# Tuning a nanobody against the FAD assembly factor SdhE

A phenylalanine on a loop near the C-terminus is the most distinctive residue at this site on SdhE, an FAD assembly factor from Alphaproteobacteria. Most of the remaining site is helical, mixing hydrophobic and charged side chains.

Target sequence: MTDASRTPGSQSIPKGAARDSRRKKVLFRCWHRGMKEMDLLLGGFADAEIDSLDEKEMQELEHLLTAHDQDLYAWMTGRKPLPQEWDGPLYRRIIAYHEKAGPAGFSK

Starting nanobody: QLQLVESGGGLVQAGGSMRLSCAASRNTDLYYVGWHRQAPGKQRELVAKIVLTSTTYADSVKGRFTISRDNTKNTVYLQMNSLKVEDTAVYYCAARSLDSRDTYWGQGTQVTVSS

A model of the two together, with the target as the first chain:
């Protein structure tokens, strides 16, 4: 895939279009964290939302995926405060997704 | 099996305060915790919930009620201030864990607000 032809800043993909390699890779990373709880939190979100993320959201998600699972889990469950470095619109979108979807939003 | 046990209900005068507690039977991370209530002849309604770090209140209790949790004690609280007769109901604790699709409910605790 060559992404040089993409318009920066608002690159969600059209509904029904084939998913690009970058989104496939990120979706895979969301489901393969090595921690069941994080697979469900990130993978569930990504299954629903990955194709609708714009370029800024994709960059934030890719950065978020570099966080250690134990830290990320502790932040998302409120056991530890979320550091300012990680407090962005995409992170808040993930929390909002789960607040709205509830337990039914986790793929079984 | 996850079991939820409510406590703290009882009789209180209007304008008063009361704190409900809900203890979970085992040390598990609860992604959803909430309080619901059911007044006589009415449907059960959400009062307050915490989903991950997101907290939501019913409009009728905003500014008066506070939901909180203490993960070290596996306990969820509902602090109820400025109570009104309309708050009279059976209050139920509810929870969901990440590894279950089921909602677990407590047996309920009666809150009666007298004028």
């Amino acid at each position: 895939m060559t992404d040089a032809s993409r318009t920066p800043g608002s690159q969600s993909i059209p509904k029904g279009a084939a998913r690009d390699s970058r989104r496939k890779k990120v979706l895979f990373r969301c489901w393969h964290r090595g921690m069941k709880e994080m697979d469900l939190l990130l993978g569930g979100f990504a299954d629903a939302e990955i194709d609708s993320l714009d370029e800024k959201e994709m960059q934030e998600l890719e950065h978020l995926l570099t966080a250690h699972d134990q830290d990320l889990y502790a932040w998302m469950t409120g056991r530890k405060p979320l550091p300012q470095e990680w407090d962005g619109p995409l992170y808040r979108r993930i929390i909002a997704y789960h607040e709205k979807a509830g337990p039914a939003g986790f793929s079984k | 099996q996850l079991q939820l046990v409510e406590s703290g209900g009882g009789l209180v005068q209007a304008g008063g305060s009361m704190r409900l507690s809900c203890a979970a039977s085992r040390n598990t991370d609860l992604y959803y915790v909430g309080w619901h209530r059911q007044a006589p002849g009415k449907q059960r309604e959400l009062v307050a919930k915490i989903v991950l770090t997101s907290t939501t209140y019913a409009d009728s209790v905003k500014g008066r009620f506070t939901i909180s949790r203490d993960n070290t004690k596996n306990t969820v609280y509902l602090q109820m201030n400025s109570l009104k007769v309309e708050d009279t109901a059976v209050y139920y604790c509810a929870a969901r864990s990440l590894d279950s699709r089921d909602t677990y409910w407590g047996q309920g605790t009666q809150v009666t607000v007298s004028s």

Every structure and binding effect here is computed, and nothing has been measured. Numbering runs sequentially along each chain, without an antibody scheme. Each step edits the parent, meaning the best nanobody so far.

## Step 1: Position 31

Isoleucine in place of Tyr31, in CDR1, is predicted to strengthen binding. The tyrosine hydrogen-bonds to the backbone of target Gly102 and lies against Gly102, Pro103 and Phe106. Isoleucine meets target Tyr73 instead, while binder Asp29 loses its salt bridge to target Arg79. A compact hydrophobic group beside Tyr73 apparently outweighs those losses, and the edit is kept.

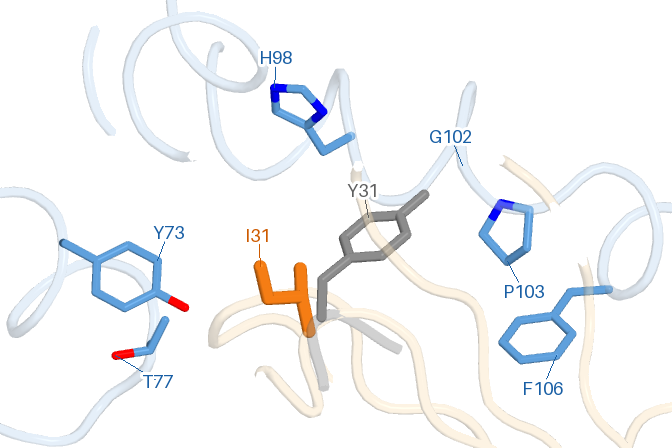
Isoleucine (orange) in place of Tyr31 (gray), with target Tyr73, Gly102, Pro103 and Phe106 in blue. Throughout, dashed lines are the polar contacts of just the one model drawn; the text follows the consensus of the predictions, so the two can differ.

## Step 2: Position 103

Tyrosine in place of Thr103, in CDR3, is predicted to weaken binding. Threonine only grazes target Phe106, whereas tyrosine reaches Pro103 and hydrogen-bonds to the Gly102 backbone. The nanobody shifts, making new contacts but separating its Ala94 from target Phe106 and its Arg96 from Pro103. Accommodating the ring may cost more than it returns, so threonine stays.

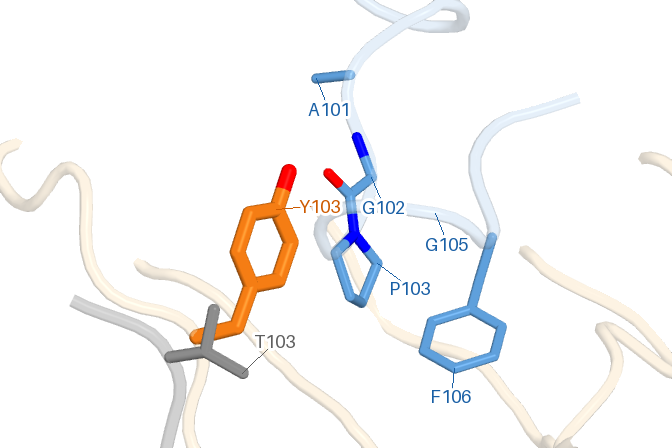
Tyrosine in place of Thr103, with target Gly102, Pro103 and Phe106.

## Step 3: Positions 49, 56 and 98

Asparagine in place of Lys49, valine in place of Thr56 and tyrosine in place of Leu98 are together predicted to weaken binding greatly. In the parent's CDR2, Lys49 forms a salt bridge with target Glu99 and Thr56 hydrogen-bonds to it. In CDR3, Leu98 rests on target Glu37, Leu40 and Leu41. The variant cannot be placed reliably and is dropped. Removing two partners of Glu99 is a plausible cause, though no edit is isolated.

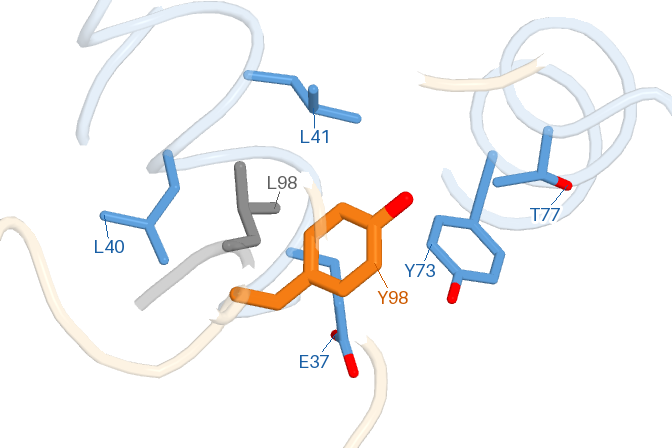
Tyrosine in place of Leu98, with target Glu37, Leu40 and Leu41.

## Step 4: Position 103

With arginine in place of Thr103, predicted binding is about the same. A faint touch on target Phe106 gives way to contact with target Lys108, where like charges may offset any gain in packing. The parent stands.

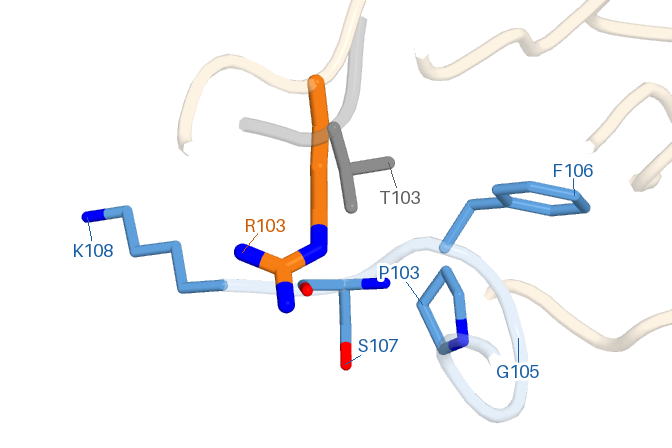
Arginine in place of Thr103, with target Phe106 and Lys108.

## Step 5: Position 52

Methionine in place of Leu52, in CDR2, is predicted to weaken binding. Both side chains sit against target Leu41, Met76, Ile95 and His98, but with methionine, target Glu99 loses its salt bridge to binder Lys49, its hydrogen bond to Thr56 and its contact with Ser54. Branched leucine may seat the whole loop better, and it is retained.

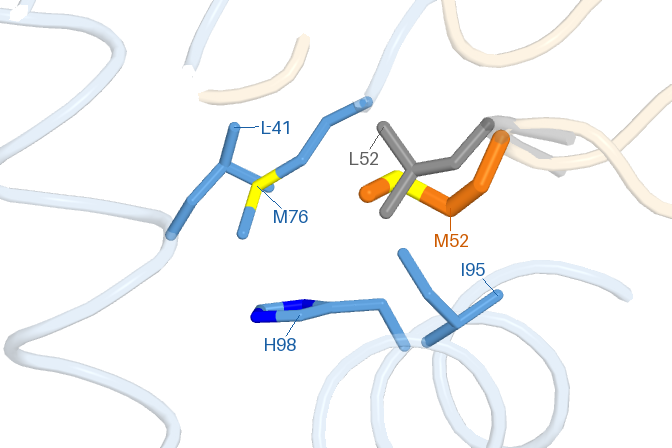
Methionine in place of Leu52, with target Leu41, Met76, Ile95 and His98.

## Step 6: Positions 51, 53 and 103

Combining phenylalanine in place of Val51, valine in place of Thr53 and asparagine in place of Thr103 is predicted to weaken binding sharply. The parent's Val51 lies on target His98 and Glu99, its Thr53 skims Trp75 through Gly78, and its Thr103 brushes Phe106. The rejected variant has no trustworthy bound structure, so crowding around CDR2 is only a guess.

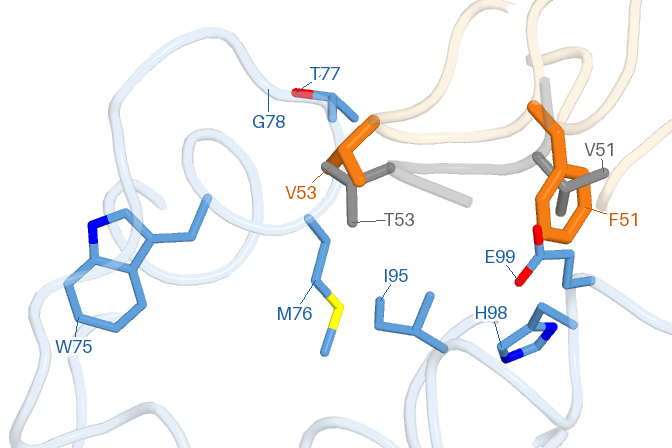
Phenylalanine in place of Val51 and valine in place of Thr53, with target Met76, Ile95, His98 and Glu99.

## Step 7: Position 29

Methionine in place of Asp29, in CDR1, is predicted to weaken binding greatly. The aspartate sits near the like-charged target Glu37. Methionine removes that repulsion and contacts target Tyr73 and Thr77, while binder Ser54 gains a hydrogen bond to target Glu99. These seemingly helpful changes do not explain the result. Aspartate stays.

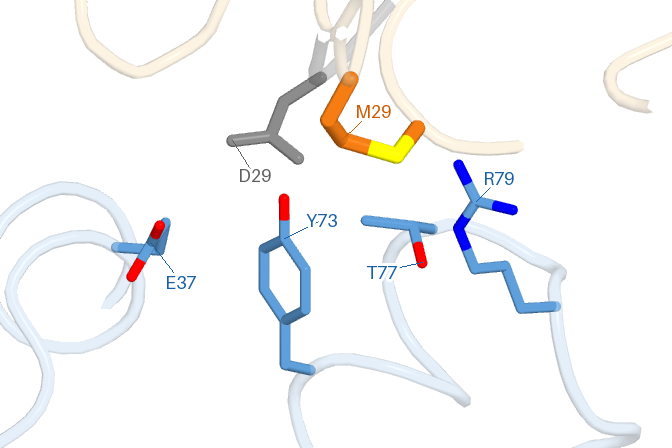
Methionine in place of Asp29, with target Glu37, Tyr73, Thr77 and Arg79.

## Step 8: Position 53

Putting phenylalanine in place of Thr53 is predicted to weaken binding severely. Threonine lightly touches target Trp75 through Gly78 and Ile95, and with phenylalanine no dependable binding arrangement emerges. There is probably too little room for a ring against the end of this helix, so a light contact need not mean spare space. The edit is discarded.

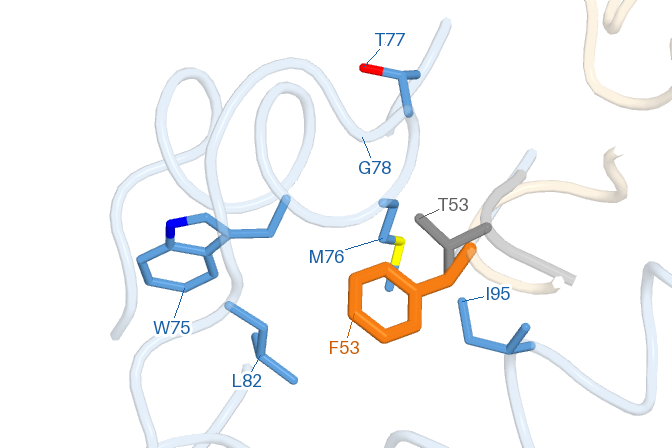
Phenylalanine in place of Thr53, with target Trp75, Met76, Thr77 and Gly78.

## Step 9: Positions 34, 52 and 96

Alanine in place of Gly34, tryptophan in place of Leu52 and lysine in place of Arg96, one edit per CDR, are predicted to weaken binding by a wide margin. Alanine and lysine both gain packing against target Phe106, and tryptophan adds target Tyr73 and Thr77 to leucine's contacts. However, binder Lys49 loses its salt bridge to target Glu99, and binder Leu98 leaves target Leu41. The added bulk may displace these interactions, although no single edit can be blamed. None is kept.

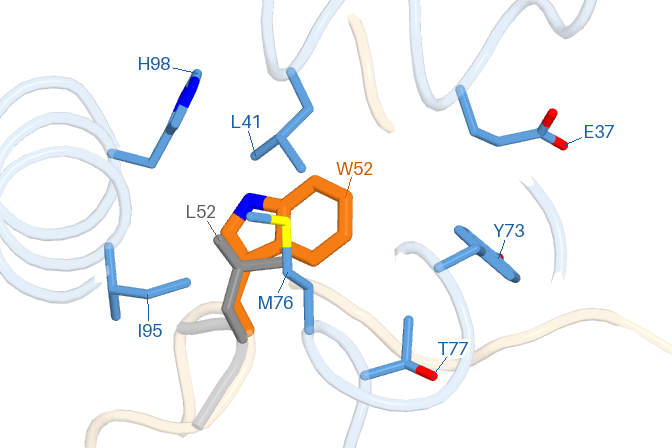
Tryptophan in place of Leu52, with target Leu41, Tyr73, Met76 and His98.

## Step 10: Position 95

Serine in place of Ala95, in CDR3, is predicted to strengthen binding. Alanine just reaches target Phe106, and serine makes no lasting target contact. Elsewhere, binder Asp29 regains its salt bridge to target Arg79, which suggests an indirect effect on how the loops sit. This variant becomes the parent.

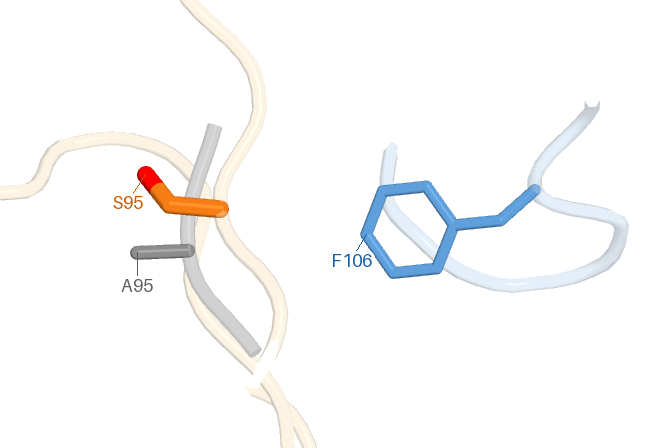
Serine in place of Ala95, with target Phe106.

## Step 11: Position 49

Methionine in place of Lys49 is predicted to weaken binding. Lysine holds target Glu99 through both a salt bridge and a hydrogen bond to its backbone. Methionine, similar in length but uncharged, lies against target Gly102, Pro103 and Phe106 instead. That packing seems a poor substitute for the charged amine, so lysine remains.

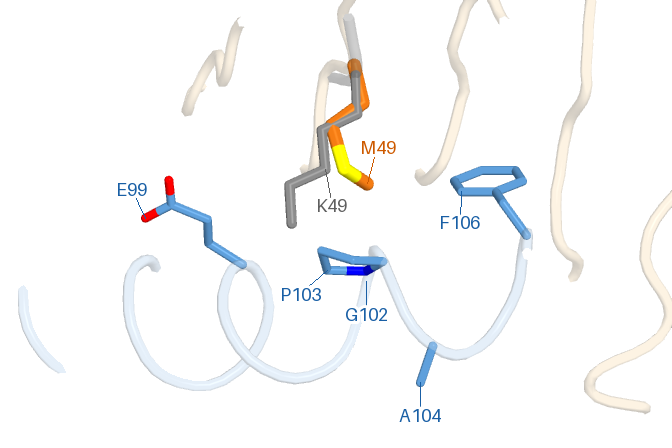
Methionine in place of Lys49, with target Glu99, Gly102, Pro103 and Phe106.

## Step 12: Position 32

Phenylalanine in place of Tyr32, in CDR1, leaves predicted binding essentially unchanged. Tyrosine hydrogen-bonds to target His98 and touches Gly102. Without the hydroxyl, the ring settles against target Phe106, apparently an even trade. The parent keeps tyrosine.

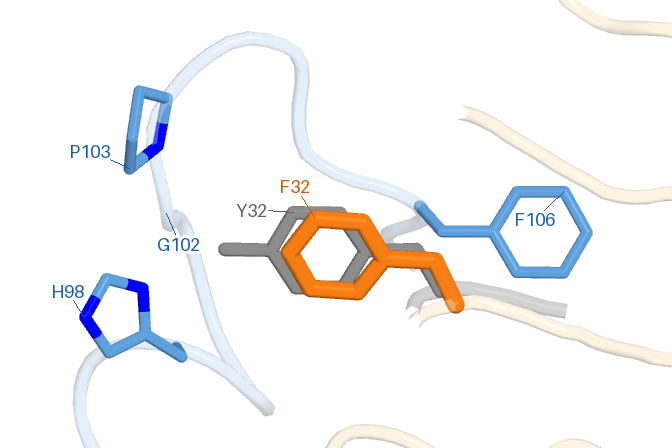
Phenylalanine in place of Tyr32, with target His98, Gly102 and Phe106.

## Step 13: Position 31

Threonine in place of Ile31 is predicted to weaken binding. Isoleucine leans on target Tyr73, while the smaller, more polar threonine hardly reaches Tyr73 or Thr77. The salt bridge from binder Asp29 to target Arg79 also disappears. Both residues are beta-branched, so isoleucine's larger nonpolar surface is the likely difference, and it stays.

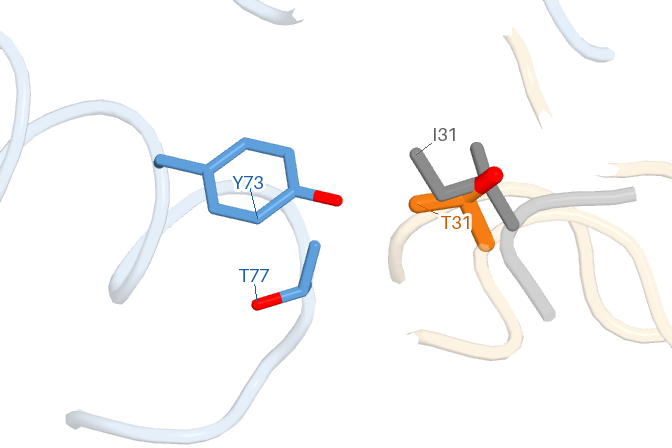
Threonine in place of Ile31, with target Tyr73 and Thr77.

## Step 14: Position 101

In CDR3, phenylalanine in place of Arg101 is predicted to weaken binding. Arginine has no persistent partner on the target. Phenylalanine finds target Pro103, but binder Leu98 loses contact with target Leu40, perhaps because the ring draws CDR3 away from that helix. The edit is not carried forward.

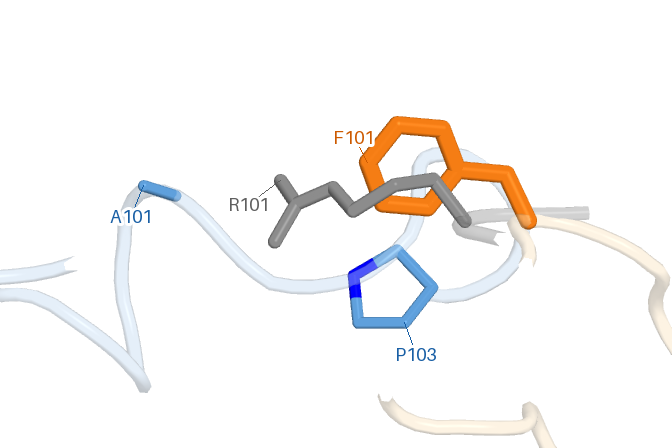
Phenylalanine in place of Arg101, with target Ala101 and Pro103.

## Step 15: Position 29

Isoleucine in place of Asp29 makes little difference to predicted binding. In this parent, aspartate hydrogen-bonds to target Tyr73 and pairs with Arg79. Isoleucine substitutes packing against both and against Thr77, while binder Lys49 loses its hydrogen bond to the target Glu99 backbone. Charge thus seems dispensable here, and methionine's result may reflect its shape or its different parent. Aspartate is retained.

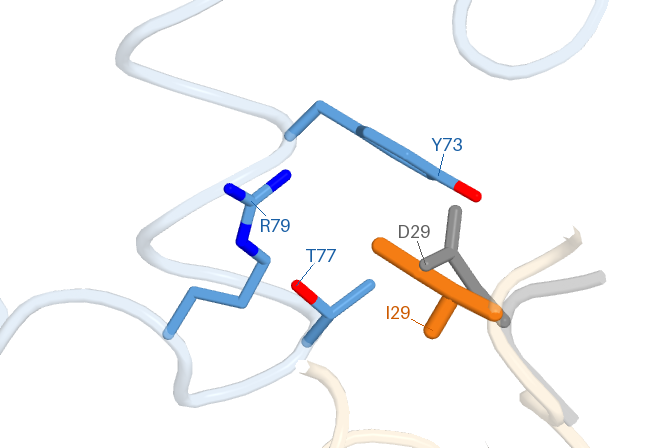
Isoleucine in place of Asp29, with target Tyr73, Thr77 and Arg79.

## Step 16: Positions 27, 96 and 100

Aspartate in place of Asn27, tyrosine in place of Arg96 and threonine in place of Ser100 are together predicted to strengthen binding. In CDR1, position 27 goes from having no stable contact to a salt bridge with target Arg79. Binder Asp29 releases Arg79 and Tyr73, and binder Thr28 meets target Glu37.

In CDR3, Tyr96 covers target Pro103 and Phe106, where the parent's arginine contacts only Phe106. Position 100 has no stable contact either way. Both the new charge pair and a ring against proline and phenylalanine make chemical sense, but their effects cannot be separated. All three edits are kept.

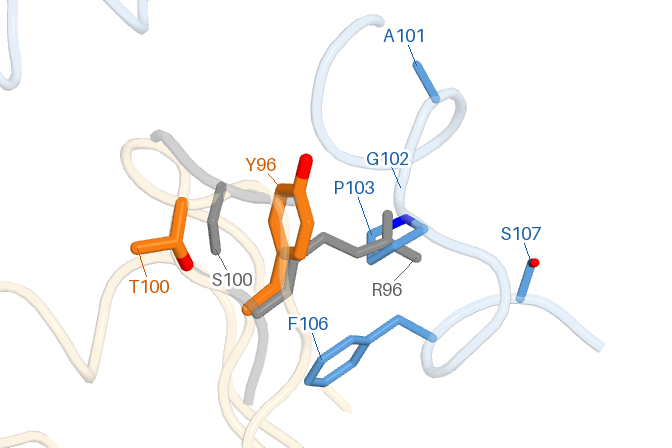
Tyrosine in place of Arg96 and threonine in place of Ser100, with target Pro103 and Phe106.

## Step 17: Position 31

Tyrosine in place of Ile31 is predicted to weaken binding. Isoleucine now only brushes target Glu37, Leu41, Tyr73 and Thr77. Tyrosine presses against Leu41, and binder Asp29 recovers its hydrogen bond to Tyr73. However, binder Asp27, Thr28 and Asn71 lose their respective links to target Arg79, Glu37 and Thr77. The larger ring probably disturbs its neighbors, so isoleucine stays.

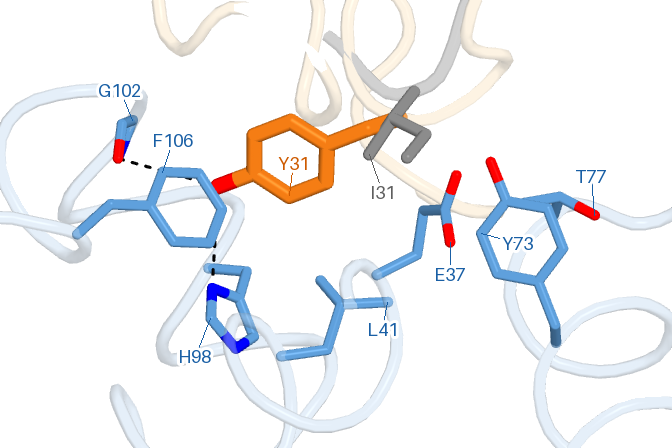
Tyrosine in place of Ile31, with target Glu37, Leu41, Tyr73 and Thr77.

## The final design and what SdhE wants

The best design comes from step 16 and is predicted to bind far more strongly than the start. Its edited residues are Asp27, Ile31, Ser95, Tyr96 and Thr100.

Final sequence: QLQLVESGGGLVQAGGSMRLSCAASRDTDLIYVGWHRQAPGKQRELVAKIVLTSTTYADSVKGRFTISRDNTKNTVYLQMNSLKVEDTAVYYCASYSLDTRDTYWGQGTQVTVSS

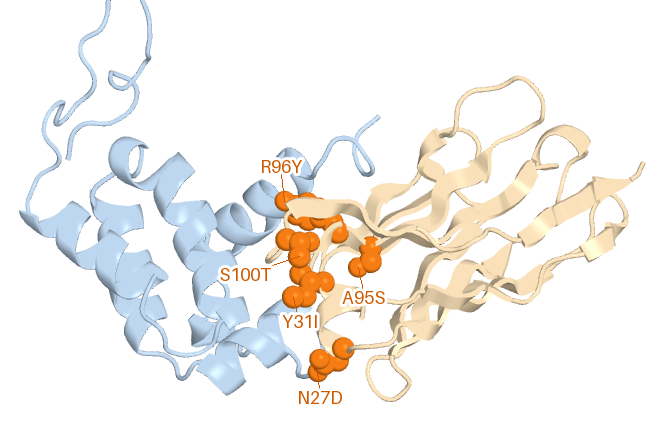
The final complex, with the target pale blue, the binder pale orange and side chains that differ from the start as orange spheres.

The predictions favor a CDR2 that combines hydrophobic fit with polar anchoring. Leucine at 52 suits the patch of target Leu41, Met76, Ile95 and His98, while lysine at 49 and threonine at 56 engage target Glu99. A small residue appears to suit position 53, whose backbone hydrogen-bonds to that of target Met76.

Around this core, they favor isoleucine at 31, serine at 95 and, as part of a joint change, an acid at 27 facing target Arg79 and an aromatic ring at 96 over target Pro103 and Phe106. In the final model, binder Leu98 also covers target Leu40 and Leu41, and binder Asp99 pairs with target Lys36.

They disfavor aromatic rings at binder positions 31, 53, 101 and 103, methionine at 29, 49 or 52, and threonine at 31. Extra packing is best treated with suspicion whenever it costs the salt bridge to target Glu99.